A tryptophan on a strand of GldH, the gliding motility-associated lipoprotein of Bacteroides, was the most distinctive residue of this site. The binder was a nanobody, numbered here sequentially rather than by an antibody scheme. All structures were modelled, so every effect on binding is a prediction rather than a measurement.

Target: MNSRRKTNPTAFGRNLLQLLAVCALCACDKQAVYHNFHSLPSEGWSKQDTVVFDVTVPDSQTNYRLDIEIRNTNRYPYQDIGLGLCYCGPGISQTTTDSLHYILADRQGHWKGEGWGGLYQTRFPAGTIRIDSAGTYRLKLIHTLPNETLPGINDIGIRLVRQAGGSYPHQSAEK

Starting nanobody: QVQLQESGGGLVQAGGSLRLSCAASGNPDAISSMGWYRQAPGKEREFVAAILEFDYTYYADSVKGRFTISRDNAKNTVYLQMNSLKPEDTAVYYCASRGPDYWGQGTQVTVSS

In silico complex, binder last:
């Protein structure tokens, strides 16, 4: 709990700013239909701990790009990470699974992610997901390294972005 | 192209408080994460605090419990509330964005004993 020192003892929030703030622009990713993170315990990410995202998608018969985002600290001891991804939901008769492998640091040991005082965030492509029915989908992530408890992963997130129609292999069906 | 403008620096007695502001404009992706660094004379620039997407906050150990970072998304403005200030907090404070690829010009904070 932060210390609340009064900075405006005479002012109480009835100013011009409240009128302008009605059109509040969230710091959220406007291009994504879903973008969220889950924090992992400071003692580490257990091999038995499945991270679950419940994702509501508004469109039918639409292709989405899936990105995975990882926030690591300097305590992460490896150059790379392995993840297991599975997802299920309406219109998916079988659970889809995938094994993912990502590089977090270059050969010289420099983290590839955007860094803030020893916290580094990297966005990785995780492929395209075809969604035939609007609804809520469940995406699950585990780490696949041999560690029982994997240190130094602070948060893990996913980002789901509608793919625009195009002329190349991952193009969505129009309507 | 990102513009970052700090304000709120000044001279304050030890034990006092100050609130810094950083108004940002530019590409939304480039200002989705913002934070503060500081540099005292003769020292390297050091991390103070950051606020990431979904208002996730992260602090240097030296300021935890005394400083609070916050954001007004409607104004694209980040604040650093600095309480219980000490002479060792004296520095130029820089607003930064995108981890950090972009920097403001800095605002001086001087804490007198």
């Amino acid at each position: 709990m932060n210390s609340r020192r009064k900075t405006n003892p005479t002012a109480f929030g009835r100013n011009l700013l409240q009128l302008l703030a009605v059109c509040a622009l969230c710091a959220c990713d406007k291009q994504a239909v879903y973008h969220n993170f889950h924090s992992l315990p400071s003692e580490g990410w257990s091999k038995q701990d499945t991270v679950v995202f419940d994702v509501t998608v508004p469109d039918s018969q639409t292709n989405y790009r899936l990105d995975i985002e990882i926030r690591n600290t300097n305590r992460y001891p490896y150059q790379d990470i392995g993840l297991g991804l599975c997802y299920c939901g309406p219109g998916i008769s079988q659970t889809t699974t995938d094994s993912l492998h990502y590089i977090l640091a270059d050969r010289q040991g420099h983290w590839k992610g955007e860094g803030w005082g020893g916290l580094y965030q990297t966005r990785f492509p995780a492929g395209t997901i075809r969604i035939d029915s609007a609804g809520t989908y469940r995406l699950k992530l585990i780490h696949t390294l041999p560690n029982e408890t994997l240190p130094g992963i602070n948060d893990i997130g996913i980002r789901l972005v509608r793919q625009a129609g195009g002329s190349y292999p991952h193009q969505s069906a129009e309507k | 192209q990102v513009q970052l403008q700090e304000s709120g620096g000044g001279l304050v007695q030890a034990g006092g408080s100050l609130r810094l502001s950083c108004a940002a404009s530019g590409n939304p992706d480039a200002i989705s994460s913002m934070g503060w660094y500081r540099q005292a004379p003769g020292k390297e620039r050091e991390f103070v605090a950051a606020i990431l997407e979904f208002d996730y906050t992260y602090y240097a150990d030296s300021v935890k419990g005394r400083f609070t970072i916050s954001r007004d998304n409607a104004k694209n403005t980040v604040y650093l509330q600095m309480n219980s200030l000490k002479p060792e907090d004296t520095a130029v404070y820089y607003c930064a964005s995108r981890g950090p690829d972009y920097w403001g010009q800095g605002t001086q904070v001087t804490v007198s004993s």

Initially, the binder's Ser33, Tyr37, Phe47, Ala50, Leu52, Tyr58 and Ala96 surrounded that tryptophan, target Trp116. Each variant was built on the parent, the best design up to that point, and compared with it.

## Variant 1: CDR1 and CDR2

Introducing S32P/S33I/Y58H was predicted to lower binding. In the parent, binder Ser32 had no persistent contact, but Ser33 hydrogen-bonded to target Glu114, and Tyr58 lay against target Trp116, Gly117 and Leu119. The variant could not be placed reliably. Losing the serine hydroxyl or shrinking the aromatic ring may have hurt, though neither was tested alone here.

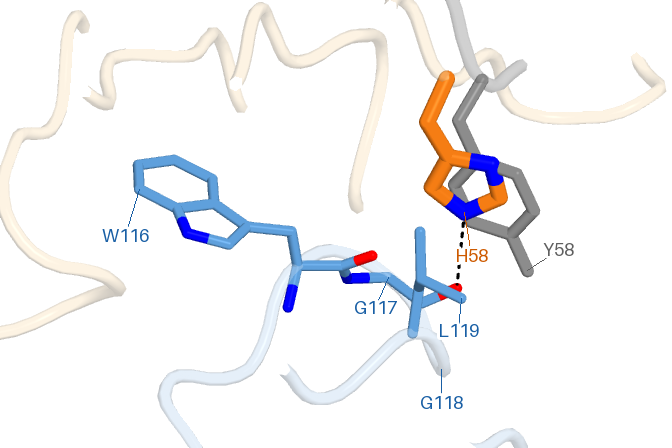
Y58H beside target Trp116, Gly117 and Leu119, with the old side chain gray, the new one orange and target residues blue. Each close-up shows one of several predicted models, with close polar atoms joined by dashes; the text goes by what most predictions agree on, which may be fewer bonds.

## Variant 2: positions 50 and 98

A50G/R98E gave a much worse predicted binder, with no dependable pose. Binder Ala50 had touched target Trp116, while Arg98 in CDR3 only grazed it and Glu114. Removing a methyl from the tryptophan's surroundings and putting an acid near a target acid were both plausible liabilities.

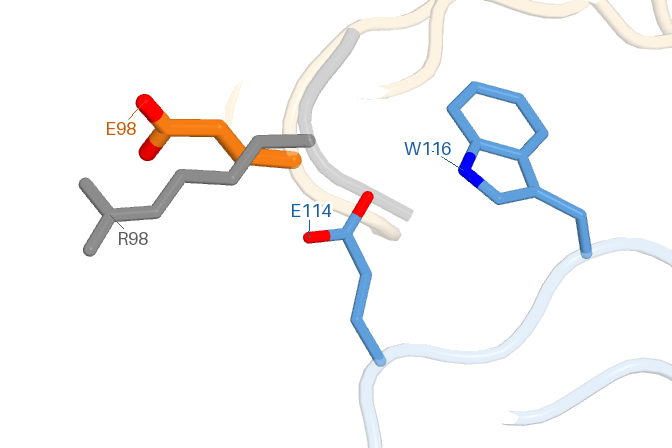
R98E near target Glu114 and Trp116, with the variant laid onto the parent's pose.

## Variant 3: all three CDRs

The binder with S32Y/F54P/R98K far outbound the parent in the prediction. Binder Phe54 had touched target Cys28 and His35; in a shifted pose, the compact Pro54 met target His35 and Phe37. Tyr32 made no lasting contact and Lys98 remained peripheral.

Elsewhere in CDR2, Leu52 and the Glu53 backbone reached target Gln121, Tyr56 met target Leu119, and Glu53 escaped the like charge of target Glu69. A better-seated CDR2 probably explained the gain, though no single substitution could be credited. This became the parent.

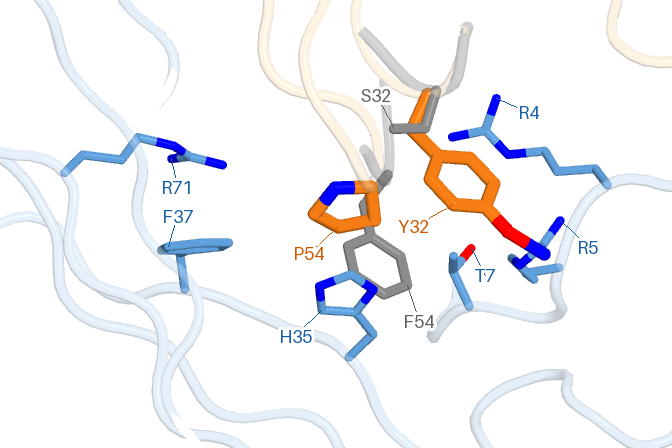
F54P and S32Y with target residues including His35, Phe37 and Arg71, the old binder laid onto the new pose.

## Variant 4: position 99

According to the structural model, G99F left binding about the same. Binder Gly99 in CDR3 had shared a backbone hydrogen bond with target Gly115, whereas the phenylalanine found no steady partner. The pose shifted, binder Ser33 and Pro100 lost contact with target Trp116, and binder Glu53 again approached target Glu69. Why these losses cost so little was unclear. The parent was kept.

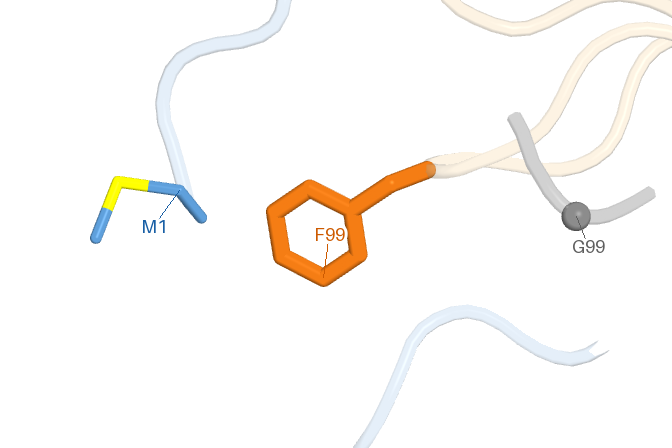
G99F with target Met1, the old binder laid onto the new pose.

## Variant 5: positions 34, 35 and 54

Introducing M34I/G35M/P54Y was expected to lower binding sharply, and no reliable complex emerged. Binder Met34 and Gly35 in CDR1 had only skirted target Trp116, and Pro54 had rested against target His35 and Phe37. A methionine replacing glycine may have crowded the tryptophan, or tyrosine may have unsettled CDR2; the variant could not separate these possibilities.

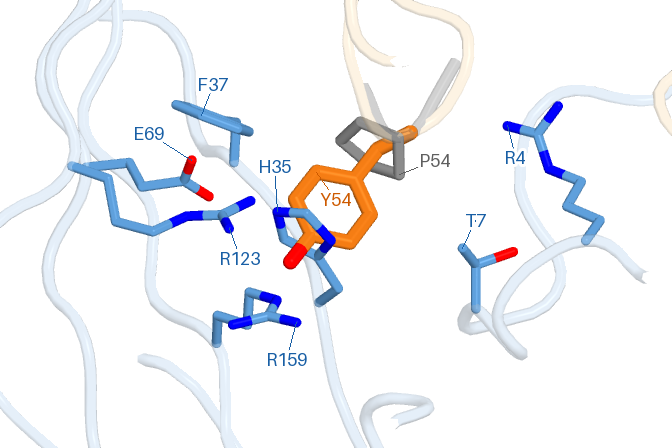
P54Y near target residues including His35 and Phe37, with the variant laid onto the parent's pose.

## Variant 6: glycine at 52

L52G made a far worse binder in the model. Binder Leu52 had spanned target Trp116 and Gln121, and without its side chain the nanobody could not be positioned with confidence. Glycine presumably left a hole beside the indole ring and loosened CDR2.

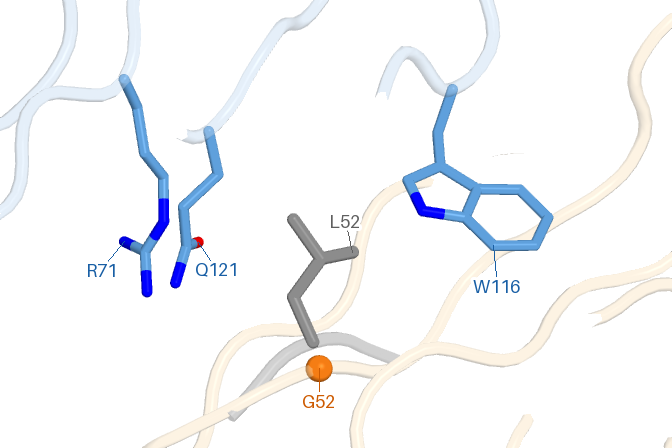
L52G with target Arg71, Trp116 and Gln121, the variant laid onto the parent's pose.

## Variant 7: phenylalanine at 52

The binder with L52F was predicted to outbind the parent. Phenylalanine kept leucine's contacts with target Trp116 and Gln121 and added Leu119. The pose adjusted, and binder Tyr32, previously idle, now lay against target Gln121 and hydrogen-bonded to it and to Glu69. The broader nonpolar ring seemed to fill this space more completely, and it was carried forward.

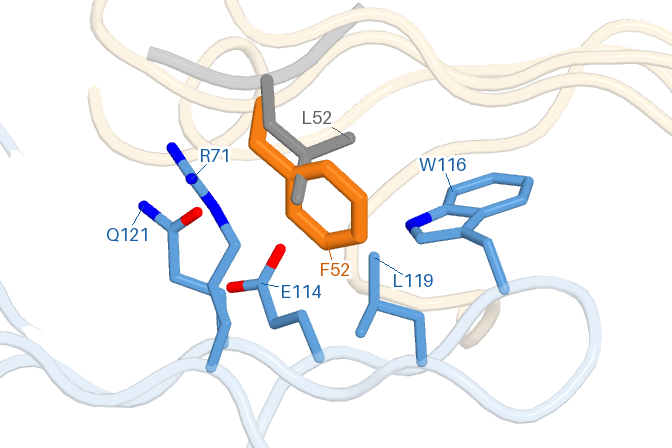
L52F among target Arg71, Glu114, Trp116, Leu119 and Gln121.

## Variant 8: positions 28 and 99

According to the model, P28L/G99A decreased binding. Neither residue at binder position 28 engaged the target. Gly99 by now only brushed target residues 114 to 116; alanine made contact with Glu114, but binder Pro100 came off target Trp116. That exchange did not clearly explain the decline, and losing proline's restraint on CDR1 may have contributed.

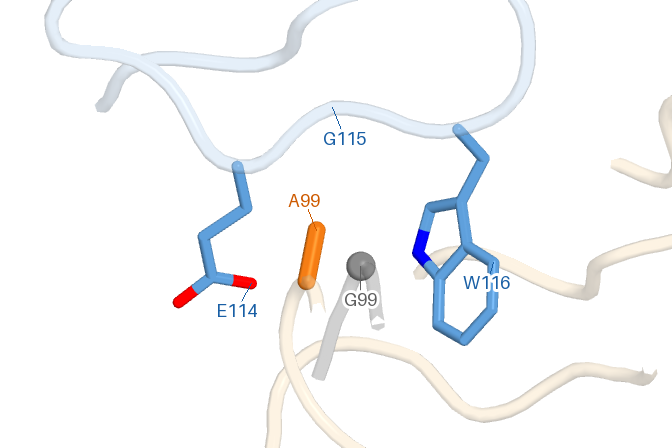
G99A beside target Glu114, Gly115 and Trp116.

## Variant 9: tyrosine at 52

Introducing F52Y lowered predicted binding steeply. Tyrosine kept the contacts with target Trp116, Leu119 and Gln121 and added hydrogen bonds to the backbone of the first two. Binder Lys98 also reached target Trp116, but Pro100 left it, and binder Tyr32 lost its bonds to target Glu69 and Gln121. The new bonds probably failed to repay the cost of burying a hydroxyl and disturbing its neighbours.

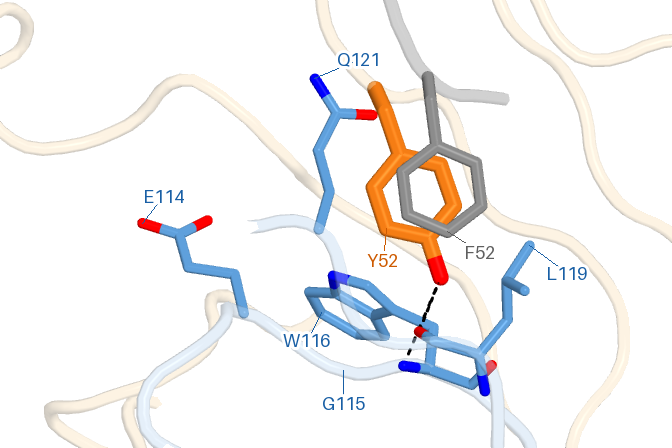
F52Y with target Glu114, Gly115, Trp116, Leu119 and Gln121.

## Variant 10: position 57

T57P brought essentially no change in computed binding. Neither threonine nor proline at this CDR2 position held a target contact, which likely explained the tolerance. The binder's Glu53 backbone gained a hydrogen bond to target Arg71, while binder Tyr32 and Lys98 eased away from target Gln121 and Glu114, respectively. The parent stayed.

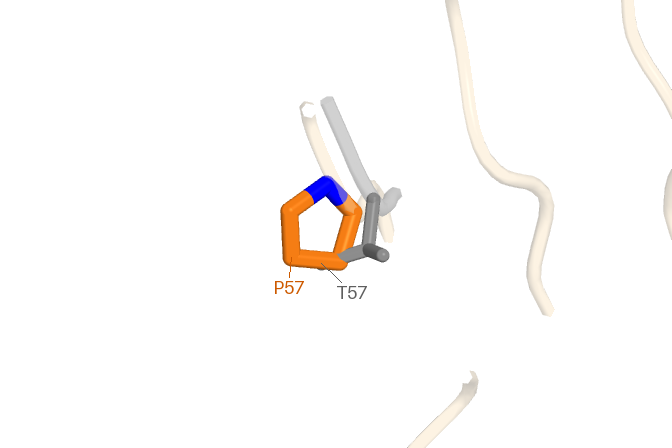
T57P, with no target residue close enough to be drawn.

## Variant 11: positions 35, 50 and 52

The binder with G35M/A50V/F52H fell far below the parent in predicted binding. All three positions had bordered target Trp116, but the nanobody now docked differently. Binder Met35 met target Gln79, Val50 skimmed target Asp80 and His101, and His52 touched target Tyr78 and Pro146 while hydrogen-bonding to Asp80. Two bulkier side chains and a more polar ring may together have spoiled the tryptophan's pocket.

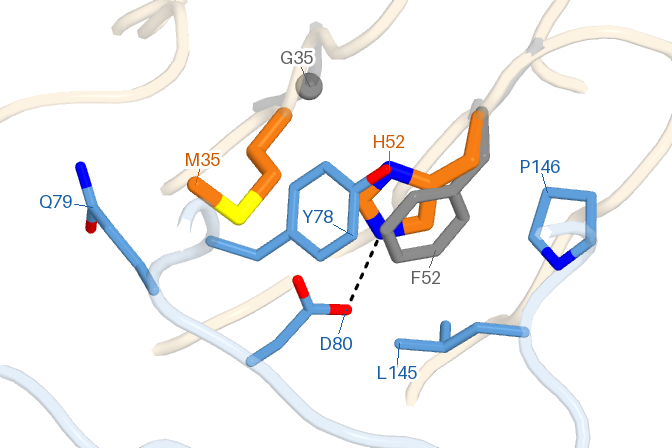
F52H and G35M with target residues including Tyr78, Gln79, Asp80 and Pro146, the old binder laid onto the new pose.

## Variant 12: position 33

In the structural model, S33G greatly decreased binding. Binder Ser33 had hydrogen-bonded to target Glu114 and Trp116 and nestled against the indole; glycine hardly reached either. Neighbouring Tyr32 also lost contacts with target Glu69, Gln121 and Arg123, and a new bond from the binder's Glu53 backbone to target Arg71 did not compensate. The small hydroxyl side chain appeared to anchor CDR1, consistent with the earlier decline when isoleucine was among the substitutions.

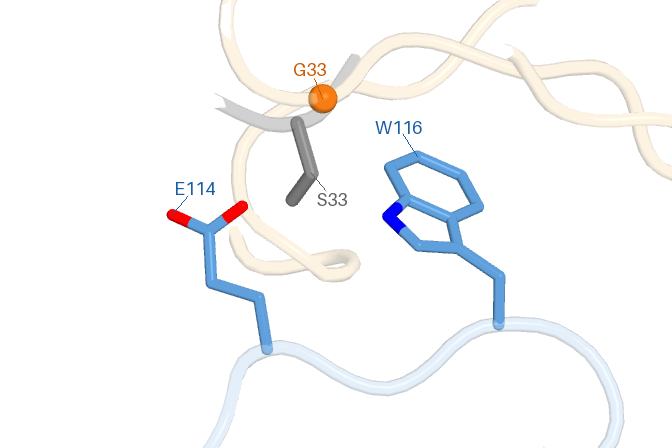
S33G beside target Glu114 and Trp116.

## Variant 13: positions 57 and 99

Introducing T57P/G99A was predicted to leave binding intact. Binder Pro57 again made no contact, and Ala99 again met target Glu114. In a shifted pose, binder Lys98 engaged target Gly115 and Trp116 and the Glu53 backbone bonded to target Arg71, while binder Tyr32 let go of target Gln121 and Arg123. Gains and losses apparently cancelled, and the parent was retained. Alanine's tolerance here cast some suspicion on P28L in variant 8.

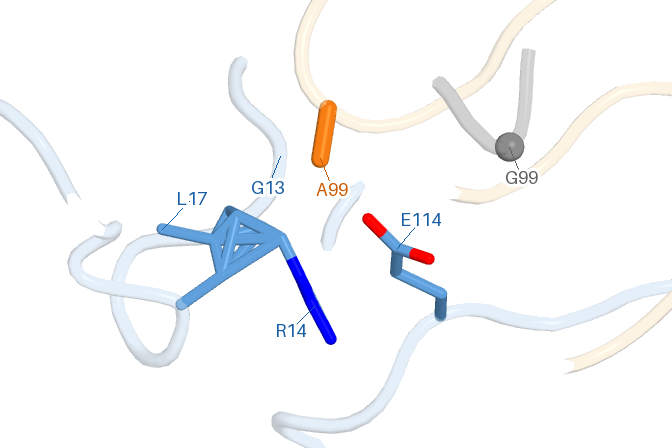
G99A with target Gly13, Arg14, Leu17 and Glu114, the old binder laid onto the new pose.

## Variant 14: positions 30 and 100

A30G/P100N yielded a better predicted binder. Binder Ala30 had no steady contact and glycine merely grazed target Glu114, while Asn100 gave up proline's contact with target Trp116. The benefit therefore seemed indirect. Binder Tyr32 traded its bonds to target Glu69 and the Gln121 side chain for bonds to Glu114 and the Gln121 backbone, and the binder's Glu53 backbone reached target Arg71. Either substitution could have let the loops settle, and both were carried forward.

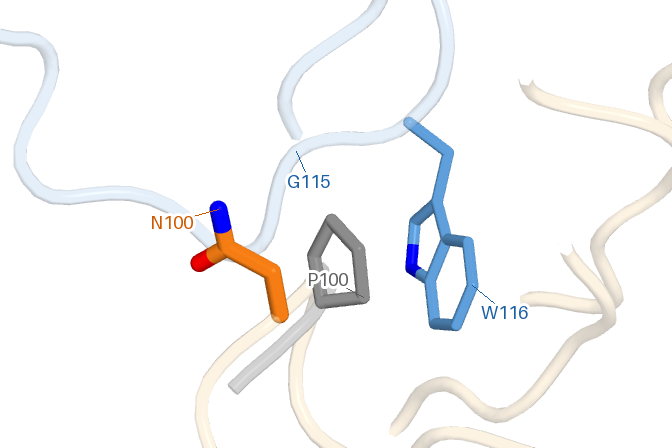
P100N near target Gly115 and Trp116.

## Variant 15: positions 52 and 98

The binder with F52L/K98R, which restored two starting residues, was predicted to underperform the parent by a wide margin. Binder Leu52 kept target Trp116 and Gln121 but lost Leu119, and Arg98 only brushed target Glu114, where lysine had made firm contact. The pose shifted, pulling binder Tyr32 from target Glu114 and the Gln121 backbone. This agreed with variant 7, although arginine's share remained unknown.

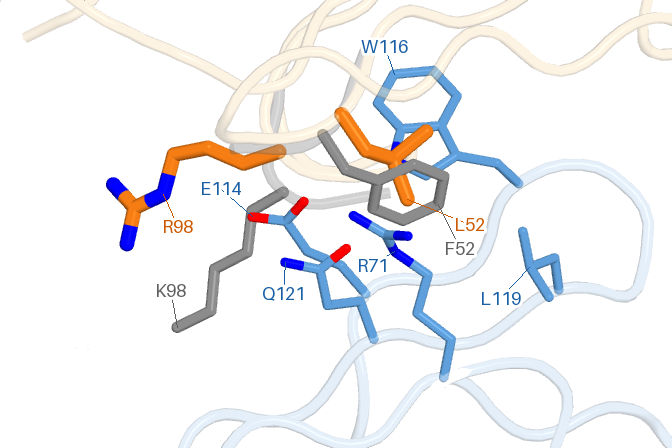
F52L and K98R with target Arg71, Glu114, Trp116, Leu119 and Gln121.

## What the target wants

The best design was variant 14, carrying A30G/S32Y/L52F/F54P/R98K/P100N. Its interface was modelled with confidence, and its predicted binding was far better than the starting nanobody's.

Final nanobody: QVQLQESGGGLVQAGGSLRLSCAASGNPDGIYSMGWYRQAPGKEREFVAAIFEPDYTYYADSVKGRFTISRDNAKNTVYLQMNSLKPEDTAVYYCASKGNDYWGQGTQVTVSS

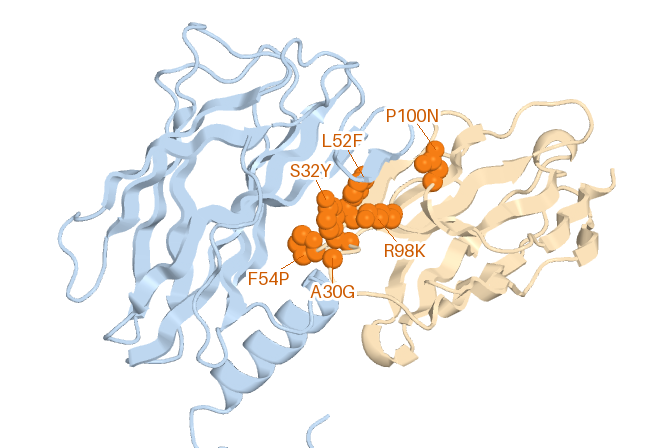
The final complex, with the target pale blue, the binder pale orange and side chains that differ from the start as orange spheres.

Above all, the predictions favored enclosing target Trp116, using aromatics at binder positions 37, 47, 52 and 58 and small alanines at 50 and 96. The clearest preferences were phenylalanine at 52, bridging target Trp116, Leu119 and Gln121, and serine at 33, hydrogen-bonding to target Glu114 and Trp116.

Around that core, the favored design set binder Tyr32 against target Glu114, Gln121 and Arg123, Pro54 against target His35 and Phe37, and Tyr56 against target Arg71 and Leu119. Binder Glu53 formed a salt bridge with target Arg123, and binder Lys98 lay beside target Glu114. None of these was tested alone. Binder positions 57 and 99 were comparatively forgiving.

The predictions argued against glycine at binder position 33 or 52, and against tyrosine at 52 despite its extra hydrogen bonds. More tentatively, since the evidence came from combined substitutions, they disfavored bulk at 35, replacing Ala50, and an acid at 98.